# Mutating a minibinder against a Mycolicibacterium regulator

The target was an Lrp/AsnC family transcriptional regulator from Mycolicibacterium.

Target sequence: MPLDPVDREIIELLRQNARTPVSQIARQVGLSTGPVSRRIARLERTGVIKGYVAVVDEQAVGGIDAFSEVRLIGSIDTSEIEAMARNMPEIKEVYTVSGDPDALIRFRVESVDHLQRVVNAIRTSGKVLGTKTFIVLRSSDPHAGRTD

Starting binder: GELERLRRRLERLADRIIELGERGELATSAELDEFIRTAQEWHFRSGKSLVAPAPEDGPGPITDEQMNEIMASVARQVREFLERNR

Predicted starting complex, target first:
């Protein structure tokens, strides 16, 4: 079933703030809360909304964010990197990209030794020609805001 | 102030890692972690960002020596960035 305009507006409101109350969403889309709740539940059940995550200040929590550019051996599909990532909780995102490299991996580790271990798991997987790793020194979310 | 003390600490840590690399010696894990955390803190407090691409890695697993070479490269880039942003 394709998304209708009301579904798309609900999704956009939740993208901006997943804690937006259903009553506020309902006012915005011109519905009562019941229909909005049912739409949200359907979007979750059908996998259009896959989940919700907190965006945290990584400096306050500690740790090291990094990205690795990955070049794959021959005809290895990036789906194999995705499969490997499912078993590596340090890997937070995998992107298949056009051009060079074949994939971009974002991961989070607790130390430089931990970074070395994670990168080496990737490099010794038998799937990659090489990696190029960047350590994140500062990150910002230009859309993180207060709801005051 | 605090930012200048943090800058000086970052400079000393970077210089140490660079010096060890030039002598073919390994920084300890604690020294590497301290350097990265100090760099992150300085960039956070200063509001400044560094784009510092790492050198391309060779084949096979990264050895301790290669990790130290990578960190020395990062330290040199941080040191140069600090000089440009005095």
């Amino acid at each position: 079933m394709p998304l209708d305009p009301v579904d798309r507006e609900i999704i956009e409101l939740l993208r901006q703030n997943a804690r937006t109350p259903v009553s506020q969403i309902a006012r915005q889309v011109g519905l009562s809360t019941g229909p909005v709740s049912r739409r949200i539940a359907r979007l979750e059940r059908t996998g259009v909304i896959k989940g919700y995550v907190a965006v945290v200040d990584e400096q306050a929590v500690g740790g090291i964010d990094a990205f690795s550019e990955v070049r794959l051996i021959g005809s290895i599909d990036t789906s194999e990197i995705e499969a490997m990532a499912r078993n590596m909780p340090e890997i937070k995102e995998v992107y298949t990209v056009s051009g060079d490299p074949d994939a971009l991996i974002r991961f989070r580790v607790e130390s430089v030794d931990h970074l070395q271990r994670v990168v080496n798991a990737i490099r010794t997987s038998g799937k990659v020609l090489g990696t190029k790793t960047f350590i994140v020194l500062r990150s910002s979310d230009p859309h993180a805001g207060r709801t005051d | 102030g605090e930012l200048e003390r943090l800058r000086r600490r970052l400079e000393r840590l970077a210089d140490r890692i660079i010096e060890l690399g030039e002598r073919g010696e390994l920084a300890t894990s604690a020294e590497l972690d301290e350097f990265i955390r100090t760099a992150q803190e300085w960039h956070f407090r200063s509001g400044k960002s560094l784009v510092a691409p790492a050198p391309e890695d060779g084949p096979g697993p990264i050895t301790d020596e290669q990790m130290n070479e990578i960190m020395a490269s990062v330290a040199r880039q941080v040191r140069e960035f600090l000089e440009r942003n005095r």

All structures here were computed, so every effect on binding is a prediction, not a measurement.

1. The first variant changed binder Ala52 to Glu, Ala54 to Ile and Glu56 to Ala, all residues that grazed the target's Lys132–Phe134 strand. It was expected to reduce affinity, so the starting binder remained the working design. Ile54 paired with target Thr133 and packed against Ile135, but binder Met71 lost its own Ile135 contact, perhaps offsetting the gain.

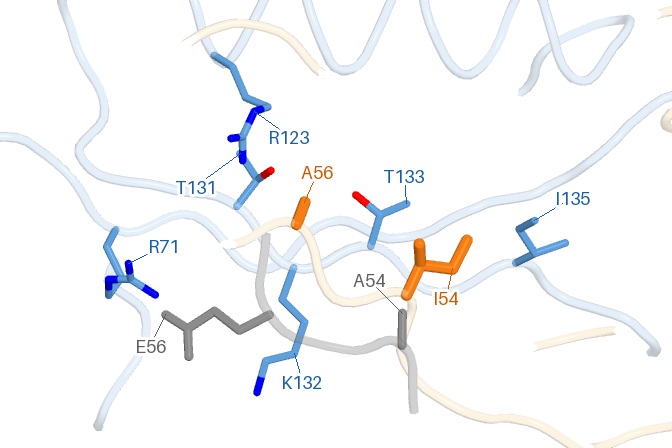
Ala54 to Ile and Glu56 to Ala near target Arg123, Thr133 and Ile135, with old side chains gray, new ones orange and target residues blue. Throughout, dashed lines are the polar contacts of just the one model drawn; some don't hold up in repeat predictions, and the text doesn't count them.

2. Binder Arg37, without a steady partner, became Phe, and Met67, against target Val112 and Gln116, became Trp. The pair was expected to enhance affinity and was kept. Phe37 met target Gly63 and Ile64, while Trp67 also reached Leu115. Either ring may have helped by burying more nonpolar surface.

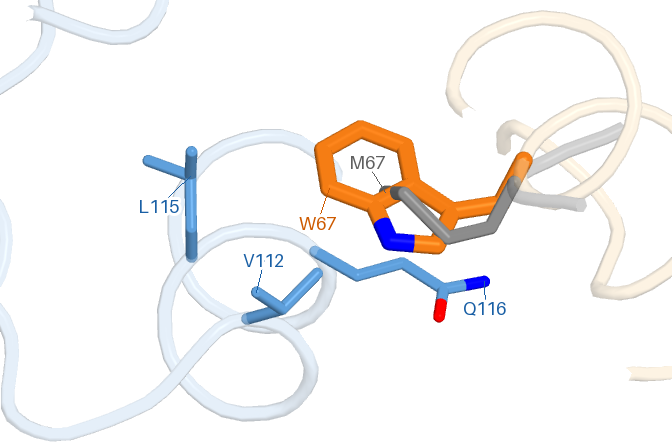
Met67 to Trp beside target Val112, Leu115 and Gln116.

3. Glu56 to Val replaced a hydrogen-bond partner of target Thr131 and Thr133, and Pro59 to Leu altered a loop residue grazing target Leu129. Predicted affinity was about the same, and the working design stood. Val56 had no steady contact while Leu59 packed against Leu129, possibly an even trade.

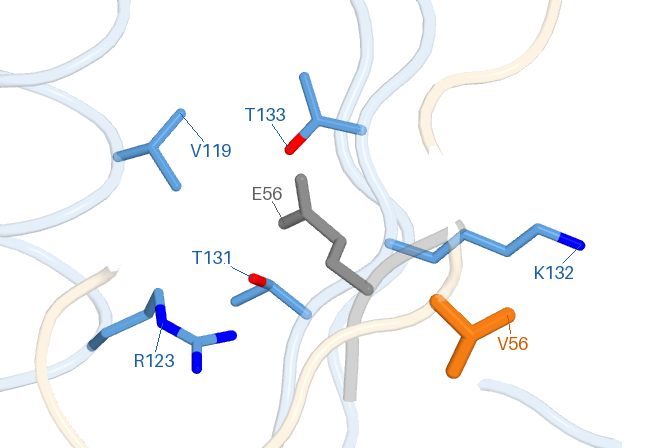
Glu56 to Val near target Thr131, Lys132 and Thr133.

4. Next came Phe44 to Asp, Gly58 to Tyr and Asp64 to Val, at positions touching target Gln59, Arg123 and Gln116, respectively. Expected to reduce affinity, they were dropped. The first two contacts survived, but Val64 could not hydrogen-bond to Gln116 as Asp had, a plausible cost.

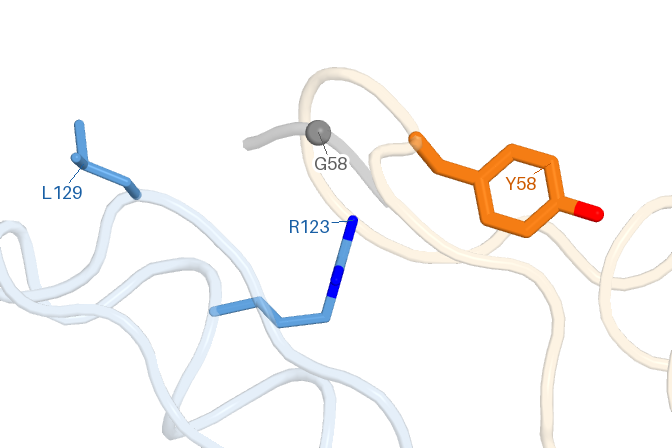
Gly58 to Tyr near target Arg123 and Leu129.

5. This variant combined Gln40 to Ile, Leu50 to Glu and Pro55 to Leu. Gln40 had hydrogen-bonded to target Val136 and, like Leu50, rested on target Leu137; Pro55 had no steady partner. The set was expected to enhance affinity and joined the working design. Ile40 kept the Leu137 contact, while Glu50 and Leu55 only brushed the target. A nonpolar neighbor may suit Leu137, though the contacts did not clearly explain the gain.

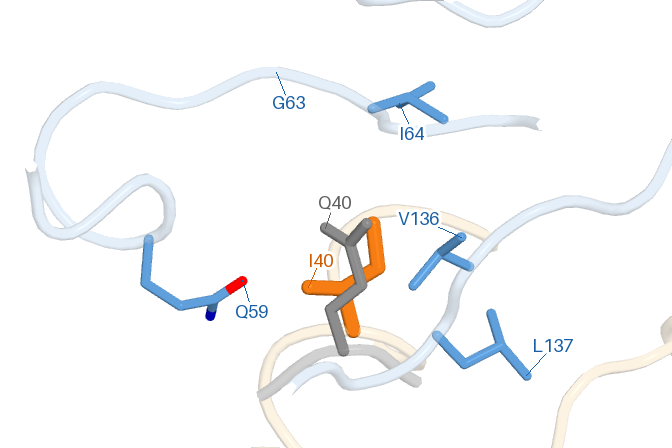
Gln40 to Ile near target Val136 and Leu137.

6. Phe37 to Arg removed the ring lying on target Gly63 and Ile64, and Gly47 to Pro changed a loop residue skimming target Arg138. Predicted affinity fell sharply, and neither was kept. Arg37 hydrogen-bonded to target Gly62 and Glu110, but binder Ile36 and His43 lost packing. Burying a charge or straining the loop could have been responsible.

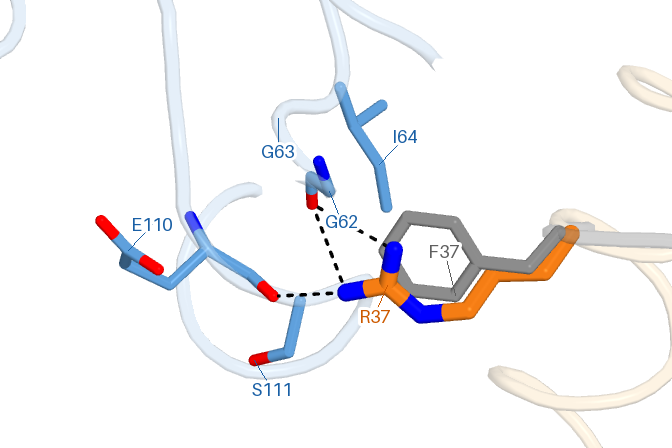
Phe37 to Arg near target Gly62, Ile64 and Glu110.

7. Binder Ser49 became Lys, Val51 became Met and Ala54 became Glu. Val51 had packed against target Phe134, while the others made glancing contacts. The variant was expected to reduce affinity and was discarded. Glu54 reached target Lys132 and Phe134, but Met51 left Phe134, suggesting that valine fitted that aromatic ring better.

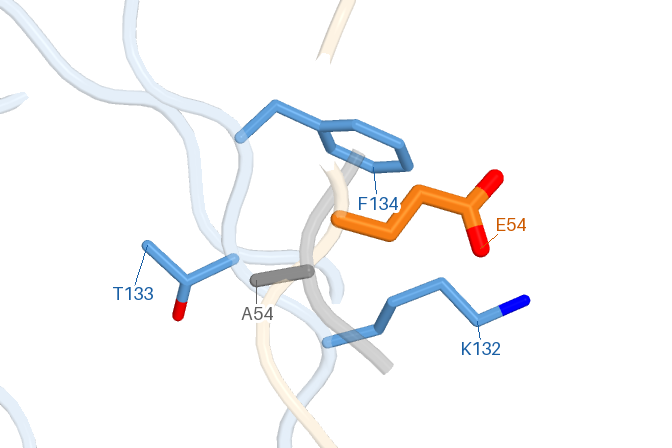
Ala54 to Glu beside target Lys132, Thr133 and Phe134.

8. Ile40 to Asp changed a residue resting on target Leu137, alongside Lys48 to Arg and Glu56 to Lys, which grazed target Arg138 and Arg123, respectively. Modeled affinity declined, leaving the working design in place. Asp40 lost close packing, and Lys56 put a positive charge near Arg123. Both were plausible penalties.

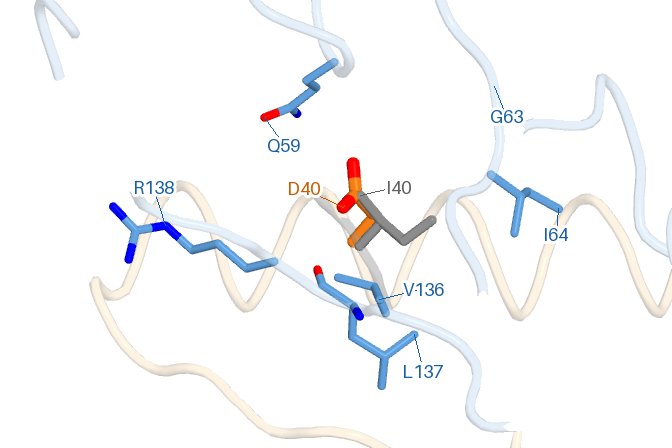
Ile40 to Asp near target Gln59, Leu137 and Arg138.

9. Asp33 to Gly, Gly58 to Phe and Met71 to Ala came together. Asp33 had hydrogen-bonded to the backbone of target Val112, Gly58 to target Arg123, and Met71 had covered target Val112 and Ile135. The trio was expected to reduce affinity greatly and was dropped. The binder could not be placed reliably, so blaming the two trimmed side chains remained a guess.

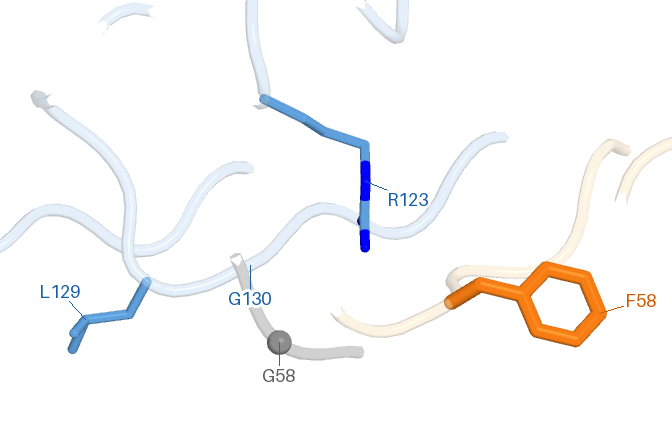
Gly58 to Phe near target Arg123 and Leu129, with the variant laid onto the working design's pose.

10. Pro59 to Val, near target Leu129, accompanied Asp64 to Ser and Trp67 to Ser. Asp64 had hydrogen-bonded to target Gln116, and Trp67 had covered target Val112, Leu115 and Gln116. A large predicted loss of affinity ruled this variant out. Ser67 took up a bond to Gln116 but left the nonpolar patch uncovered, probably a poor exchange.

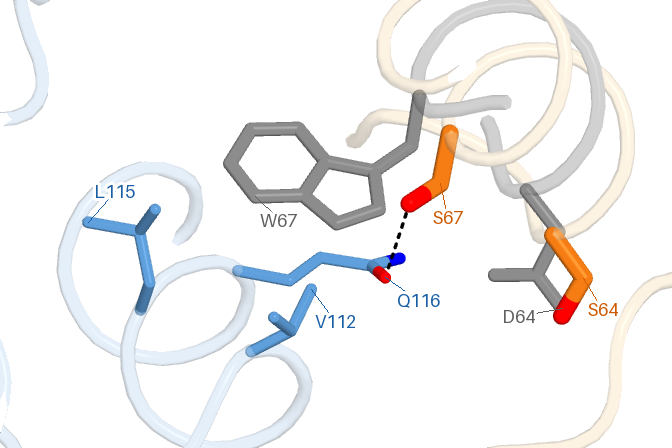
Trp67 to Ser and Asp64 to Ser beside target Val112, Leu115 and Gln116.

11. Binder Phe44, against target Gln59, became Tyr, while the loosely engaged Ala52 and Glu56 became Asp and His. These mutations were expected to reduce affinity and were set aside. Asp52 found no steady partner, and binder Val51 lost target Phe134. Aspartate, charged and a poor strand former, may have unsettled the binder's strand.

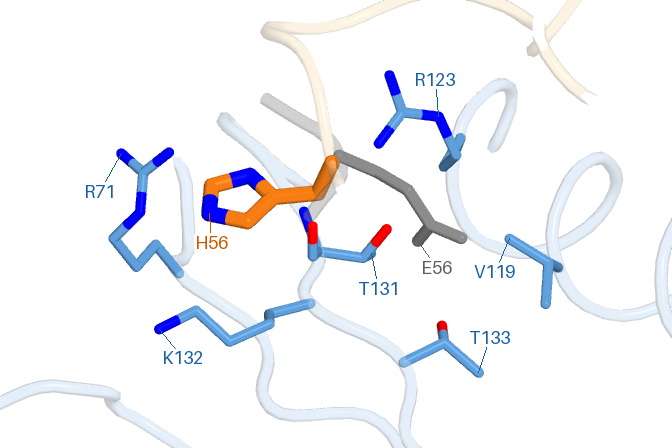
Glu56 to His near target Arg123, Thr131 and Lys132.

12. Ser49 to Ala and Glu56 to Ile altered light contacts, while Met71 to Gln replaced a residue on target Val112 and Ile135. Computed affinity dropped, so none carried forward. Ile56 gained backbone bonds to target Arg123 and Thr131, but Gln71 disengaged and nearby binder residues lost contacts with target Leu115 and Gln116. A polar residue here may have loosened the helix's fit.

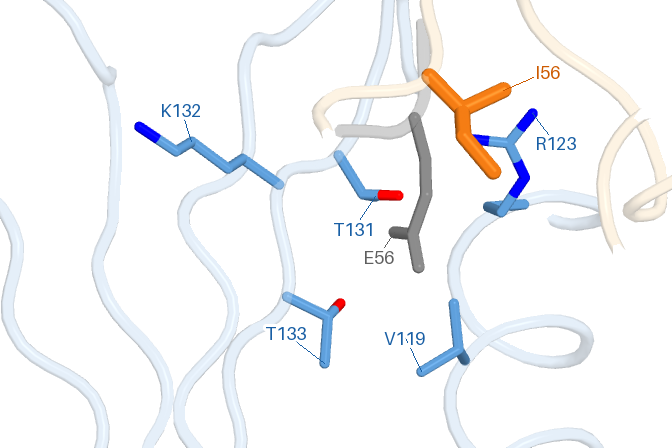
Glu56 to Ile near target Arg123 and Thr131.

13. Leu32 to Ser changed a residue packed against target Val112, joined by Ala39 to Thr and Glu56 to Gln at glancing contacts. The combination was expected to reduce affinity and was not retained. Ser32 still touched Val112 and Thr39 met target Leu137, but binder Met71 lost target Ile135. Serine perhaps buried less surface, though the contacts gave no clear answer.

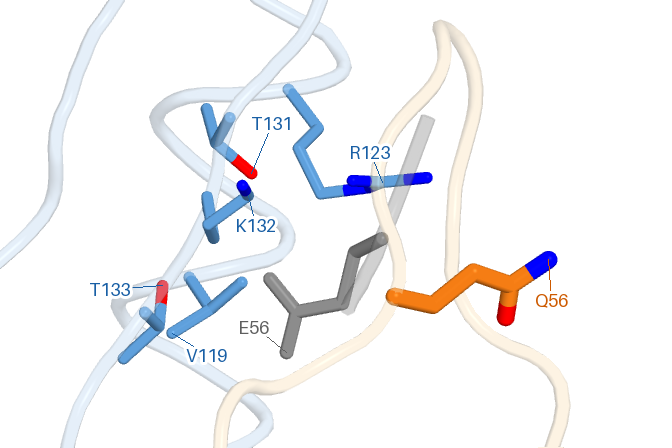
Glu56 to Gln near target Arg123, Thr131 and Lys132.

14. His43 to Phe and Glu50 to Leu, both beside target Leu137, came with Trp67 to Met over target Val112, Leu115 and Gln116. Affinity was expected to hold steady, and the working design stayed. Leu50 packed more closely on Leu137 while Met67 lost Leu115, so the effects may have canceled.

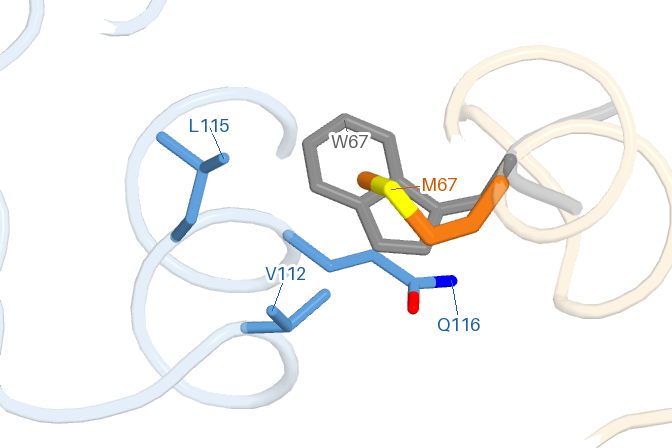
Trp67 to Met beside target Val112, Leu115 and Gln116.

15. Binder Phe44, against target Gln59, became Arg, while Ala52 and Pro53, skimming the target's Thr133–Ile135 strand, became Val and Leu. This variant was expected to enhance affinity and became the working design. Val52 and Glu50 made backbone hydrogen bonds with target Ile135 and Leu137, Leu53 packed against target Lys132 and Phe134, and Arg44 made only light contacts. Adding strand-friendly valine and removing proline plausibly improved the pairing, although no mutation was tested alone.

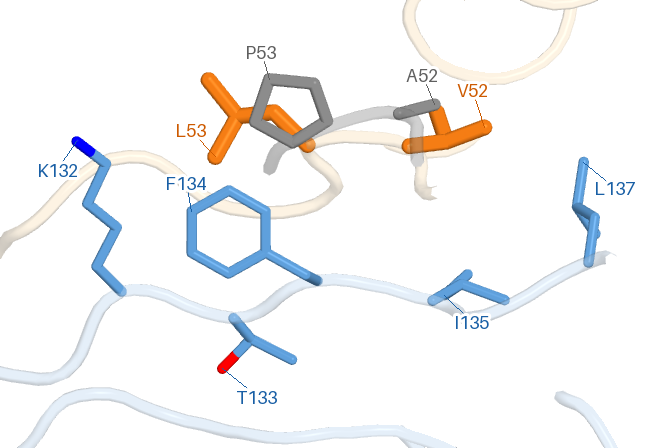
Ala52 to Val and Pro53 to Leu along target Lys132, Phe134, Ile135 and Leu137.

16. Leu32 to His and Ile36 to Val changed two neighbors of target Val112, and Ser49 to Glu replaced a hydrogen-bond partner of target Arg138. With little change in predicted affinity, none was adopted. Packing persisted, and Glu49 formed a salt bridge with Arg138 and bonds to target Ser140. Competition from water may have limited their value.

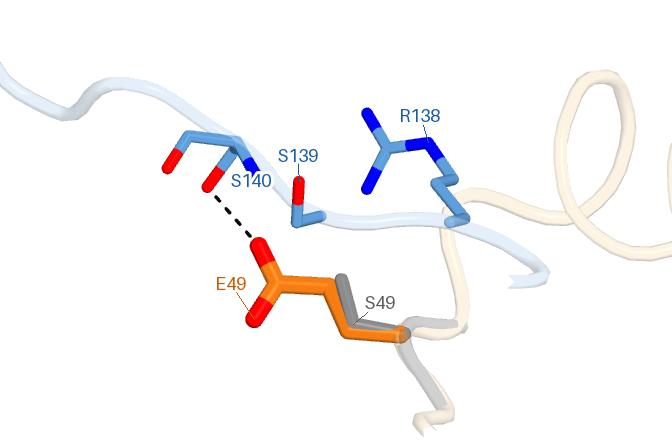
Ser49 to Glu near target Arg138, Ser139 and Ser140.

17. Asp33 to Phe, Val52 to Leu and Glu56 to Leu followed. The first two positions had bonded to the backbones of target Val112 and Ile135, while the third grazed target Arg123. The set was expected to reduce affinity substantially and was rejected. Both hydrogen bonds disappeared, apparently outweighing Leu56's new packing against Arg123.

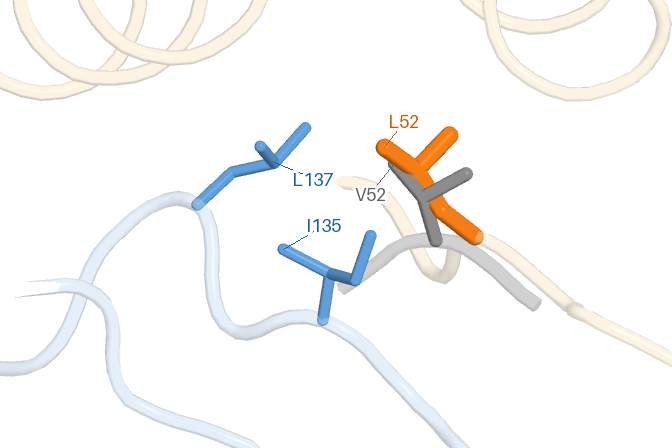
Val52 to Leu beside target Ile135 and Leu137.

18. Binder Leu55, paired with target Thr133, became His, and Gly60, whose backbone bonded to target Arg123, became Tyr. Modeled affinity was essentially unchanged, and the working design remained. His55 had no steady contact and Tyr60 merely brushed Arg123; the contacts did not explain why this cost so little.

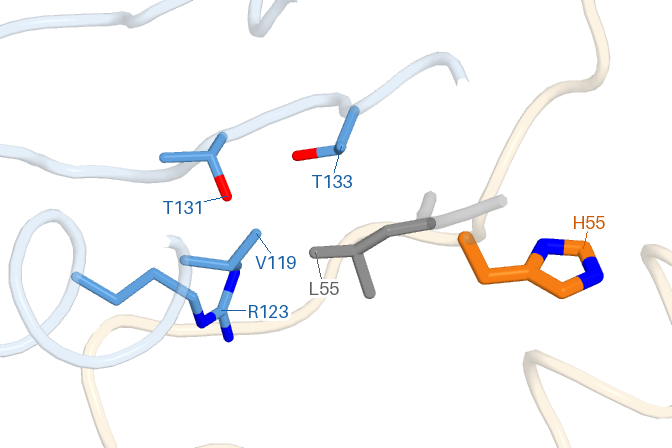
Leu55 to His near target Arg123 and Thr133.

19. Ile36 to Leu altered a residue on target Ile64 and Val112, and Glu50 to Gln one paired with target Leu137 and Arg138. The pair was expected to leave affinity much as it was and was not kept. Leu36 added target Ile135, while Gln50 retained the backbone bonds, suggesting that both conservative swaps preserved the fit.

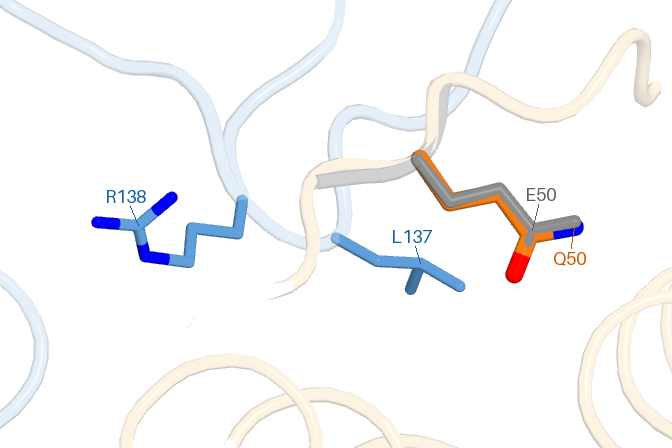
Glu50 to Gln beside target Leu137 and Arg138.

The best design overall was variant 15, with far higher predicted affinity than the start. It carried Arg37 to Phe, Gln40 to Ile, Phe44 to Arg, Leu50 to Glu, Ala52 to Val, Pro53 to Leu, Pro55 to Leu and Met67 to Trp.

Final binder: GELERLRRRLERLADRIIELGERGELATSAELDEFIFTAIEWHRRSGKSEVVLALEDGPGPITDEQWNEIMASVARQVREFLERNR

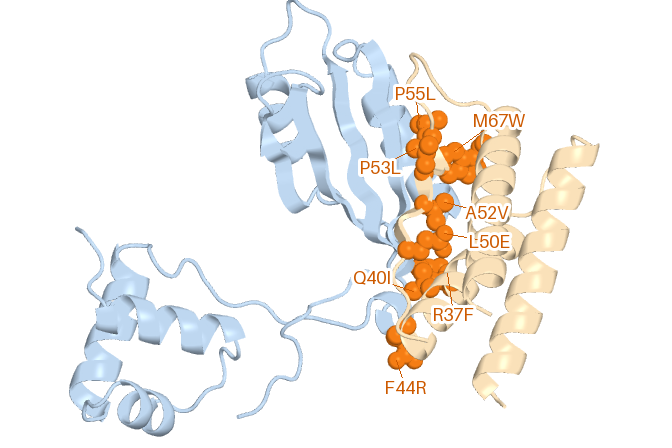
The final complex, with the target pale blue, the binder pale orange and side chains that differ from the start as orange spheres.

The predictions favored a binder strand at positions 50–55 that paired with the backbone of target Thr133–Arg138, with valines at 51 and 52 and leucine at 53. They also favored nonpolar cover from the binder's helices: Phe37 on target Ile64, Ile40 on target Leu137, and large side chains at 67 and 71 over target Val112. Binder Asp33 and Asp64 supplied hydrogen bonds to target Val112 and Gln116, while the backbone of binder loop 58–60 held target Arg123.

With the caution that mutations always came in groups, the predictions argued against losing binder Asp33, putting small or polar residues at 67 or 71, placing charges at 37, 40 or 52, or bringing a positive charge near target Arg123.